# One Nanobody, One Small Domain: Reading an Interface by Its Mutations

## The starting pose

Our target is a DUF5678 domain-containing protein from Acidobacteriota, possibly just one domain of it. Every verdict on binding here is a forecast from a scored model, and the structures are computed too; nothing is measured.

The target sequence: MASADVDRIIEEARRLPPDDKRRLREALDREEQAKVQPSDRAVDLSRELRWIEEHRSEYAGQWVAVRGDRLLSNGPNGKEVYEAARAAGDESPFVTRIEPTDDLPFGGW

The binder is a nanobody, numbered straight along its chain.

The starting binder: QVQLQESGGGLVQAGGSLRLSCAASGSVSSNNIMGWYRQAPGKQREFVAISVRGQTLYAGSVKGRFTISRDNAKNTVYLQMNSLEPEDTAVYYCNVQVPFEDYWGQGTQVTVSA

Backbone model:
Amino acid sequence: MASADVDRIIEEARRLPPDDKRRLREALDREEQAKVQPSDRAVDLSRELRWIEEHRSEYAGQWVAVRGDRLLSNGPNGKEVYEAARAAGDESPFVTRIEPTDDLPFGGW
Amino acid sequence: QVQLQESGGGLVQAGGSLRLSCAASGSVSSNNIMGWYRQAPGKQREFVAISVRGQTLYAGSVKGRFTISRDNAKNTVYLQMNSLEPEDTAVYYCNVQVPFEDYWGQGTQVTVSA
Repeated sequence: MASADVDRIIEEARRLPPDDKRRLREALDREEQAKVQPSDRAVDLSRELRWIEEHRSEYAGQWVAVRGDRLLSNGPNGKEVYEAARAAGDESPFVTRIEPTDDLPFGGW
Repeated sequence: QVQLQESGGGLVQAGGSLRLSCAASGSVSSNNIMGWYRQAPGKQREFVAISVRGQTLYAGSVKGRFTISRDNAKNTVYLQMNSLEPEDTAVYYCNVQVPFEDYWGQGTQVTVSA
């Protein structure tokens, strides 16, 4: 599909009534979820979140790209972290920033 | 640039319910991560719930009691907290991540009395 065709579709979508815009967004989101099936399900983040909580102090203040229980990349710049994970073959890595905590788990150990 | 404002915290008896809200100023879409975290005194900030790409995830300790939801027309994320326990006492923080930017609210105190 040429770029001009996509631009035309976008303009037509912008003119839809609010209910039709919502229906279009929902339909596209549903189609994307049905088609995007990397080997790891992209919307099930329980393993990634567990990894992050287990390693919070080690990577505090950094961006991480995680797939399942594997760290793909990390660093101070979220875009570079995302791009490194993409270059390693992960089409849609979960990328988030791990915040420094106000307290360490054992009072500053 | 996203600015976040939490509301809905307060004091509640055990077994009670509260509903937290977090209004975002700026562009946030269903593909952006919006979530709730909490921090009790003397403890590390912990994950509570997120909403991303039409999916939700919950920490095990709140699953079945808390429900995250979004109203994308209002750029607002909610946390419905039911069957509250004293261990849920914490400052609750809203988090929004747009492409490679991380935004946090100032937090809202939730206190659950026995």

Look at how it sits. From the binder's first loop, I33 lies against the target's F94. From the second, I50 and L57 meet L49 on a target helix, L57 also reaches L45, and Q55 touches V43. The third loop does varied work: Q97 hydrogen-bonds to T96, F100 covers G78, K79 and Y82, and D102 contacts W63 and forms a salt bridge with R97.

The binder's framework helps. The backbones of G42 and R45 hydrogen-bond to D103 and R56, Q44 packs against R56 and T101, F47 meets L49, and W104 rests on E99. Each variant below changes the parent sequence, meaning the best design so far.

## The third loop, over W63 and the G78 to Y82 helix

We begin with I33->L + F100->P + D102->S. These touch three anchors at once: the contact with F94, the aromatic cover over G78, K79 and Y82, and the salt bridge to R97. The predicted affinity is essentially unchanged, so the parent sequence stays. The variant's own pose is too uncertain to read, and the old contacts don't explain why losing a ring and a charge costs so little.

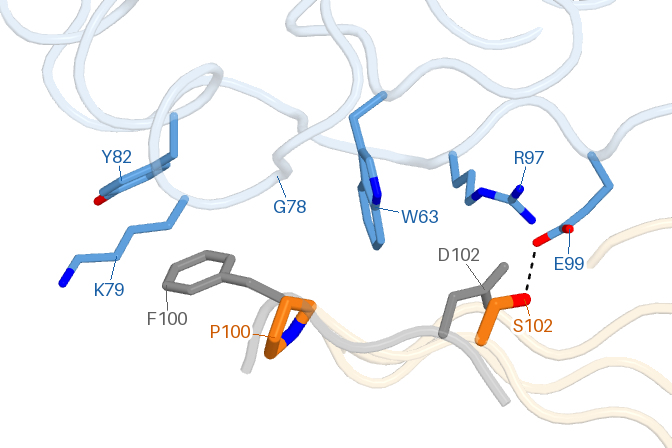
F100->P and D102->S near the target's W63, K79, Y82 and R97, with old side chains gray, new ones orange and target residues blue. Dashes in these pictures mark polar contacts in a single prediction; only those that persist from model to model count as bonds in the text.

Next, F100->V + E101->I. F100 is the ring over G78, K79 and Y82; its neighbor E101 only grazes W63. This variant scores below the parent sequence in the prediction, and we keep the parent. No reliable new contacts emerge. Valine is smaller than phenylalanine and has no ring, so it probably covers less of Y82, though E101->I may share the blame.

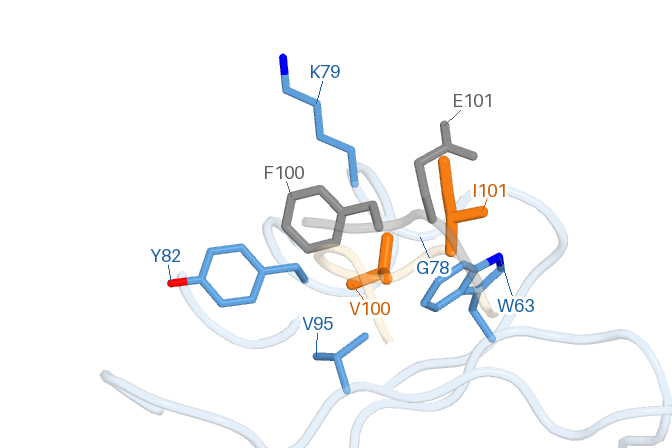
F100->V and E101->I, laid onto the earlier design's pose, near the target's W63, K79 and Y82.

Now I33->A + G54->E. I33 packs against F94, while G54 has no lasting contact with the target. The variant is predicted to bind more weakly and is set aside. Its pose can't be trusted in detail, but alanine offers F94 much less nonpolar surface, which may be part of the cost. The new charge at 54 is not tested separately.

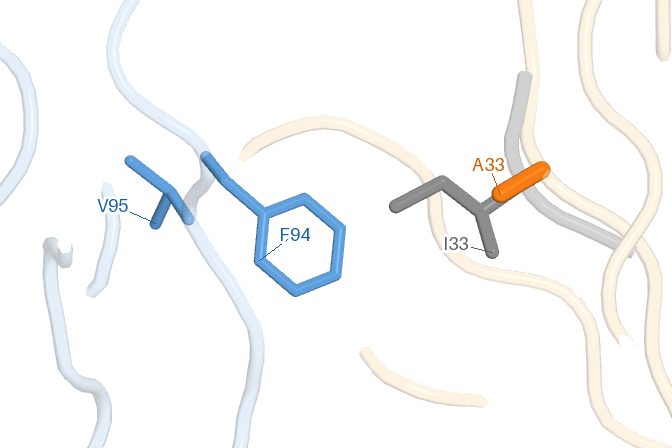
I33->A, laid onto the earlier design's pose, near the target's F94 and V95.

Back to the third loop with F100->T + D102->E. Threonine replaces the ring over the helix; glutamate keeps the negative charge that pairs with R97 but is one carbon longer. It comes out level with the parent sequence in the prediction, so nothing is carried forward. The model gives no dependable view of either new side chain, and the contacts leave the tie unexplained.

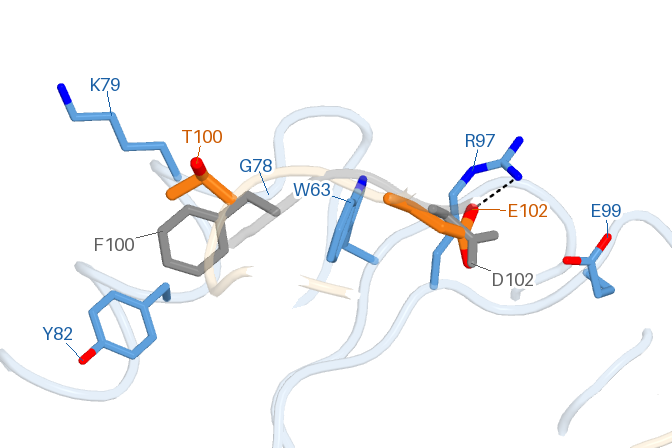
F100->T and D102->E near the target's W63, K79, Y82 and R97.

## The second loop, along V43 to L49

The next variant is S30->Q + I33->F + L57->W. S30 has no steady partner, I33 sits on F94, and L57 packs against L45 and L49. The variant is predicted to destabilize the complex, and the parent sequence stands. The new contacts are unclear. Both I33->F and L57->W add bulk where the old side chains already touch the target, so crowding is a plausible reason.

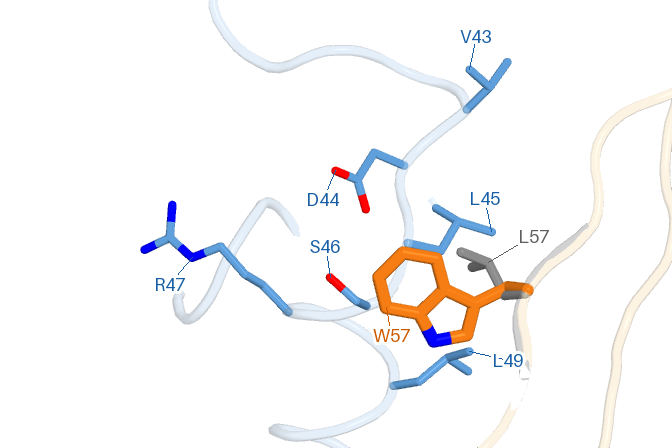
L57->W, laid onto the earlier design's pose, near the target's V43, L45 and L49.

A gentler swap at the same position: R53->L + L57->I. R53 makes only slight contact with V43, and L57 is again the residue on L45 and L49. Predicted affinity is lower, so we move on from the same parent. The pose is unresolved. Isoleucine is as nonpolar as leucine and equal in size, so the contacts don't tell us which mutation hurts.

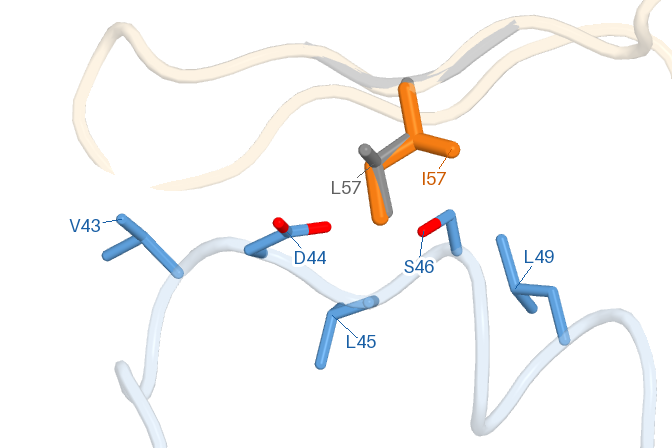
L57->I, laid onto the earlier design's pose, near the target's V43, L45 and L49.

Now S29->R + L57->S. S29 has no steady target contact, while L57 still covers L45 and L49. What would you expect from trading that leucine for a small polar residue? The variant comes out ahead in the prediction and becomes the new parent sequence. S57 keeps L49 but gives up L45, R29 finds no steady partner, and D102 no longer packs against R97. Fewer contacts, better forecast: the contacts don't explain this gain.

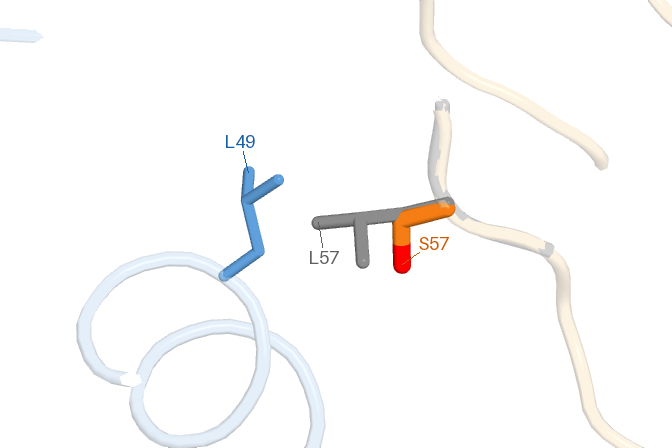
L57->S near the target's L49, with the old binder laid onto the new pose.

From this parent we take Q55->S + P99->R. Q55 now hydrogen-bonds to the backbone of V43 and L45 and packs against D44 and L45; P99 touches nothing steadily. The variant scores below its parent in the prediction and is dropped. S55 keeps both hydrogen bonds but loses D44, and R99 stays without a steady contact. The pose shifts, giving R45 a salt bridge with E99 and F100 a contact with W63. Serine's shorter side chain may simply cover less of the target.

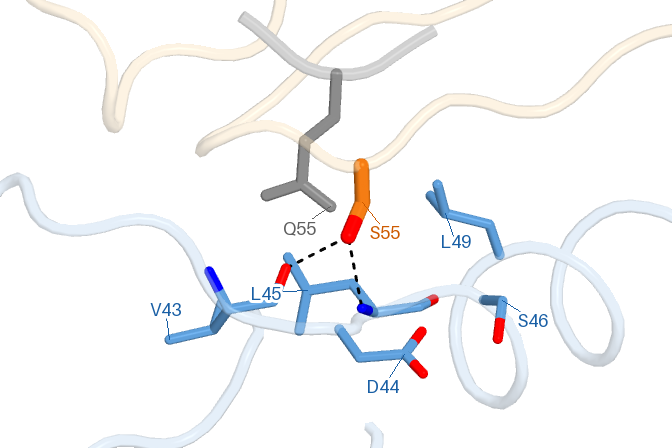
Q55->S near the target's V43, D44 and L45.

Then I33->L + R53->L + S57->D. I33 packs against F94, R53 brushes V43, and S57 rests on L49. This variant is predicted to bind far more weakly, so the parent is unchanged. We can't read its new contacts with confidence. One candidate reason is the acid at 57, which arrives near a nonpolar leucine and not far from the target's own E53.

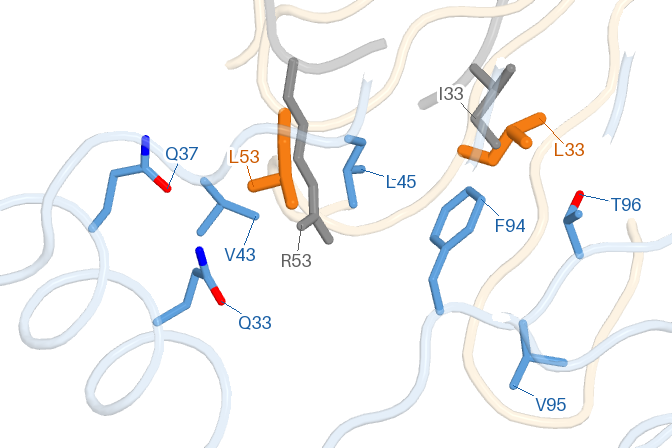
I33->L and R53->L near the target's V43, L45, F94 and T96.

## Three loops between L49 and R97

Here is a quieter pair, I33->L + P99->R. I33 is the contact on F94; P99 has no steady partner. The predicted affinity is lower, and the parent sequence remains. L33 now makes only light contact with F94 and T96, and R99 still reaches nothing steadily. D102 regains its packing on R97 while Q97 loses its own. The weaker hold on F94 is a reasonable suspect.

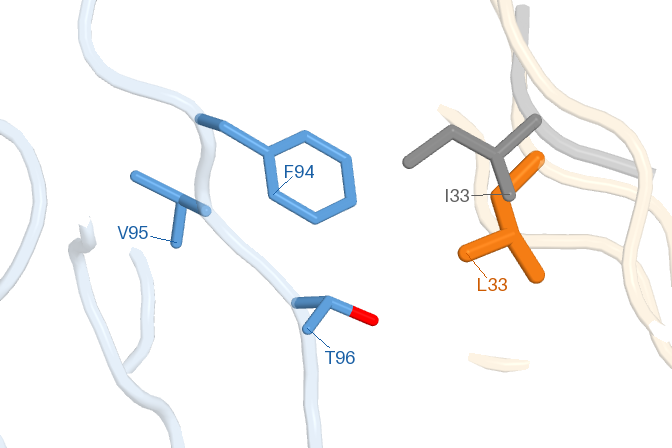
I33->L near the target's F94, V95 and T96.

Two large rings come next: Q55->W + S57->Y. Q55 holds the backbone of V43 and L45, and S57 sits on L49. The variant is predicted to destabilize the complex by a wide margin, and we discard it. No trustworthy pose emerges. Tryptophan cannot replace glutamine's side-chain hydrogen bonds to both backbone sites, which probably contributes.

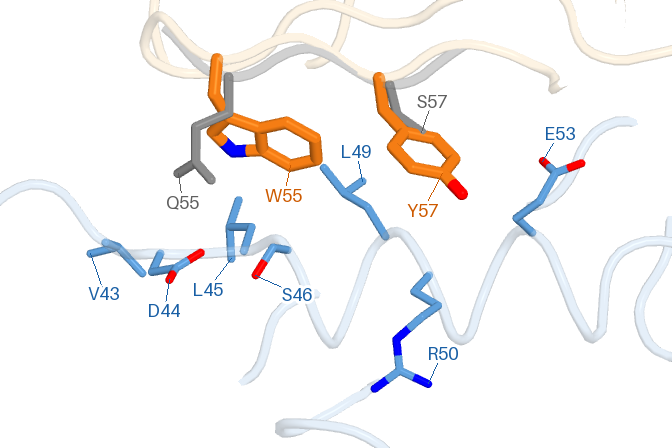
Q55->W and S57->Y, laid onto the earlier design's pose, near the target's V43, L45 and L49.

Consider S57->D + D102->E. S57 touches L49, and D102 holds its salt bridge with R97. The variant comes out far behind in the prediction; the parent stays. The new contacts are uncertain. Glutamate preserves the charge opposite R97, so the acid at 57, close to E53, is again a possible culprit, though the two mutations are not separated.

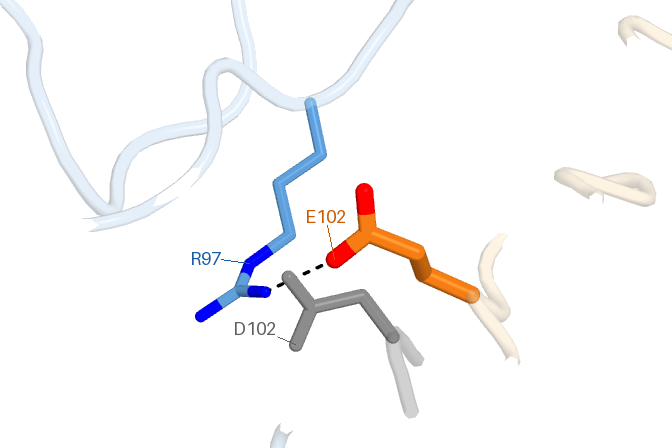
D102->E near the target's R97.

Now I33->L + R53->Y + P99->R, which adds one mutation to a pair we have met. I33 packs against F94, R53 only skims V43, and P99 has no steady contact. This variant is predicted to bind more tightly than the parent sequence, and it takes over as parent. Y53 packs on V43 and L45, L33 touches F94 and T96 lightly, and R99 remains unengaged. F100 gains V95, and D102 packs on R97. Since the pair without R53->Y falls behind, the tyrosine makes the difference in this setting, probably through its larger aromatic surface.

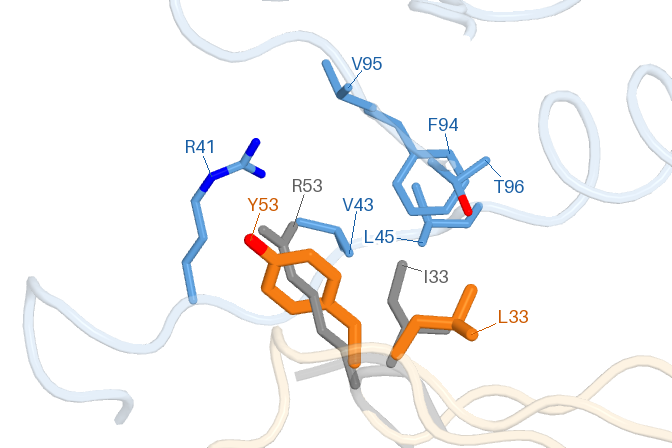
R53->Y and I33->L near the target's V43, L45, F94 and T96.

Next is S30->V + F100->R. S30 has no steady contact, while F100 now covers G78, K79, Y82 and V95. The variant scores far below the parent in the prediction and goes no further. Its pose is unclear, but arginine puts a positive charge where the ring lay against K79, also positive. Repulsion is a likely part of the loss.

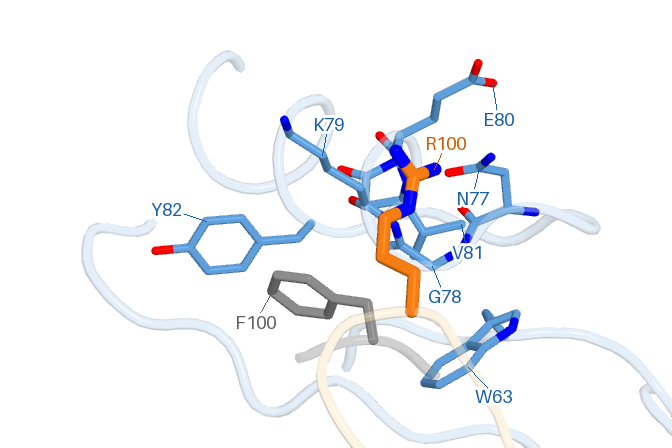
F100->R, laid onto the earlier design's pose, near the target's G78, K79 and Y82.

## The first loop and the strand from F94 to R97

Two charges enter with L33->E + S57->K. L33 lightly touches F94 and T96, and S57 rests on L49. Predicted affinity drops, so the parent sequence holds. Yet the new contacts look attractive: E33 hydrogen-bonds to T96, and K57 packs against L49 and E53. Perhaps placing a charge beside nonpolar F94 costs more than the new hydrogen bond returns.

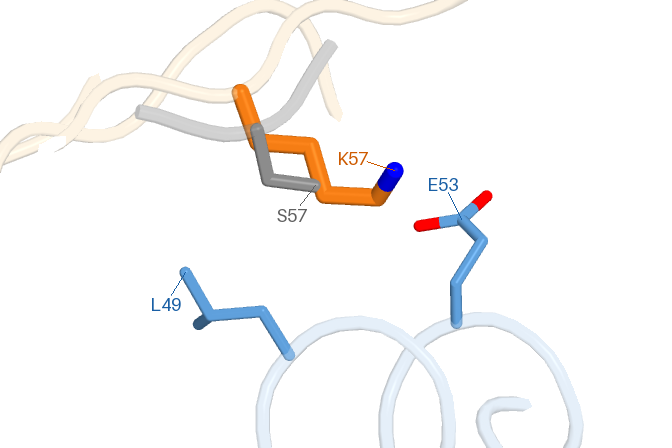
S57->K near the target's L49 and E53.

Then R29->N + L33->Y + V52->I. R29 has no steady partner, L33 lightly contacts F94 and T96, and V52 packs on L45 and F94. The variant is predicted to bind much more weakly and is left behind. Y33 now packs against F94, but I52 keeps only L45. Added bulk at both positions may upset the fit around F94.

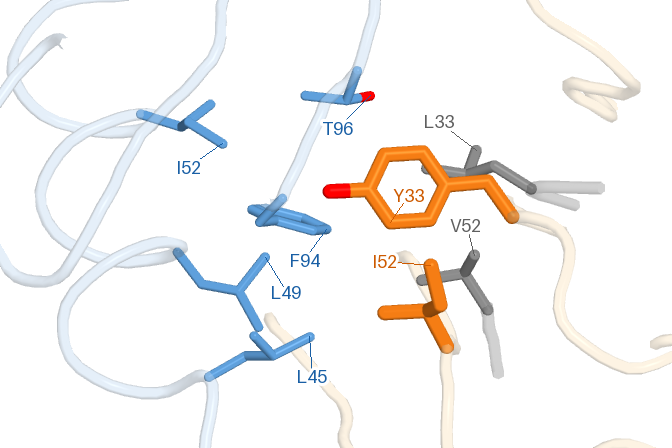
V52->I and L33->Y near the target's L45, F94 and T96.

Another three: S57->P + F100->P + E101->L. S57 sits on L49, F100 covers G78, K79, Y82 and V95, and E101 grazes W63. The prediction places this variant far behind, and the parent is kept. No new contact can be assigned with confidence. Losing the aromatic ring at 100 is a plausible cost, but three mutations move together.

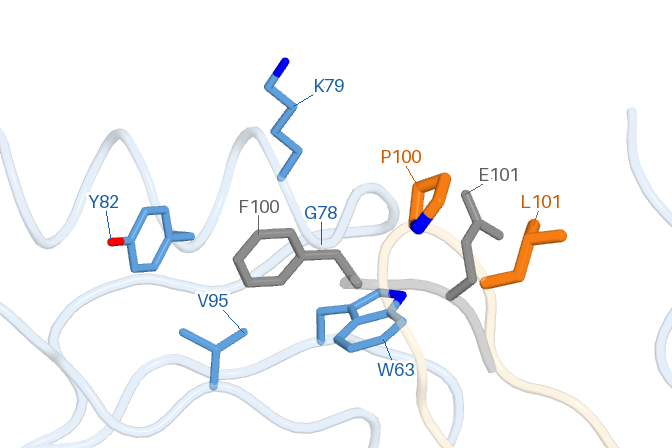
F100->P and E101->L, laid onto the earlier design's pose, near the target's W63, K79 and Y82.

Now N31->S + D102->V. N31 has no steady contact; D102 packs on R97 and forms the salt bridge with it. Removing that charge looks risky. The variant is predicted to stabilize the complex by a large margin, and it becomes the parent sequence. V102 packs on W63 and R97, while S31 remains without a steady contact. Elsewhere, R45 hydrogen-bonds to the backbone of P100, V52 gains L49, and Q55 gains the backbone of S46; Q97 loses its contacts with R97. A nonpolar side chain may suit W63 better than a charged one, but N31->S is never tested apart.

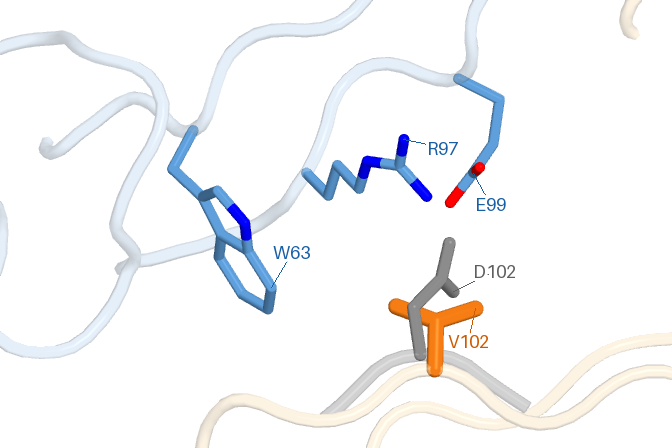
D102->V near the target's W63, R97 and E99.

From there we try Q97->S + F100->L. Q97 hydrogen-bonds to T96 and to the backbone of V95, and packs on W63 and T96. F100 covers W63, G78, K79, Y82 and V95. The variant is predicted to bind far more weakly, so it is rejected. Its new contacts are unresolved. Both side chains shrink and the ring disappears, so lost coverage is the likely reason.

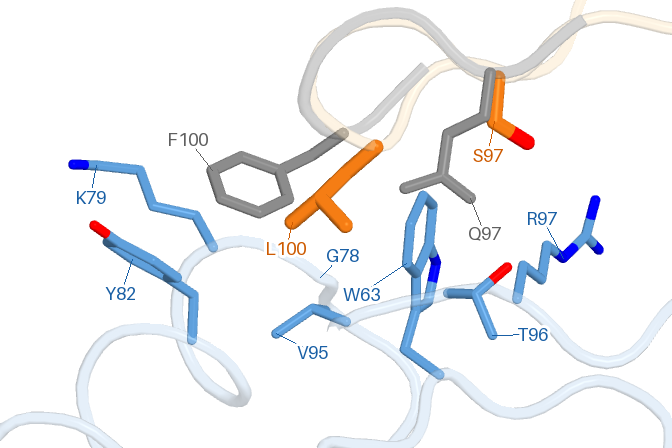
F100->L and Q97->S, laid onto the earlier design's pose, near the target's W63, Y82, V95 and T96.

The best design overall is therefore the parent we already hold, the one that gained N31->S + D102->V. It carries seven mutations from the start: S29->R, N31->S, I33->L, R53->Y, L57->S, P99->R and D102->V. Its predicted affinity is far higher than the starting design's.

The final binder: QVQLQESGGGLVQAGGSLRLSCAASGSVRSSNLMGWYRQAPGKQREFVAISVYGQTSYAGSVKGRFTISRDNAKNTVYLQMNSLEPEDTAVYYCNVQVRFEVYWGQGTQVTVSA

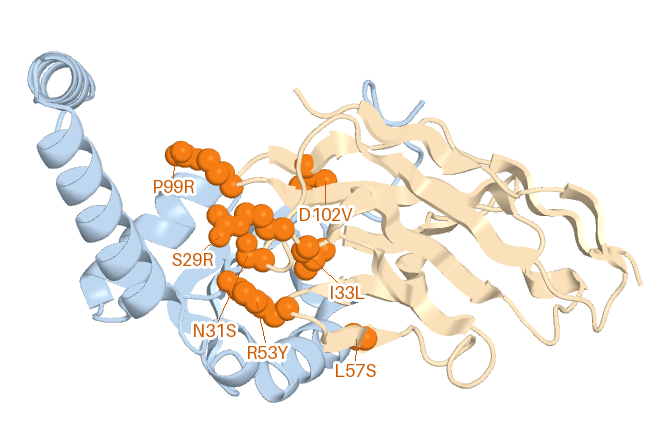
The whole final complex, with the target pale blue, the binder pale orange and the side chains that differ from the start shown as orange spheres.

## What this target wants from a binder

The predictions favor a large aromatic residue at binder position 100, spread over W63, G78, K79, Y82 and V95. Threonine and proline each tie in the early background, but valine falls behind there, and arginine, proline and leucine all fall far behind later. Each has companion mutations, so the case is strong but not isolated. Avoid a positive charge beside K79.

At 102, nonpolar valine against W63 and R97 belongs to the largest gain, even though the salt bridge goes. At 53, tyrosine on V43 and L45 has the cleanest support, because one comparison isolates it.

Keep glutamine at 55, where its side chain holds the backbone of V43, L45 and S46; serine and tryptophan both appear in weaker variants. Glutamine at 97 also looks worth keeping for T96 and V95, though its only replacement came alongside a change at 100.

At 57, small serine by L49 is favored over every replacement tried, and aspartate near E53 looks especially poor. Around F94, the predictions favor modest nonpolar residues: valine at 52, and leucine or isoleucine at 33, with the choice between those two unsettled. The framework matters too, with R45 at P100 and T101, W104 on E99, and K63 in a salt bridge with E53.

The changes at 29, 31 and 99 make no steady contact, so their value remains open. For this target, the forecasts favor broad aromatic cover, well-placed side-chain hydrogen bonds and restraint with bulk and charge.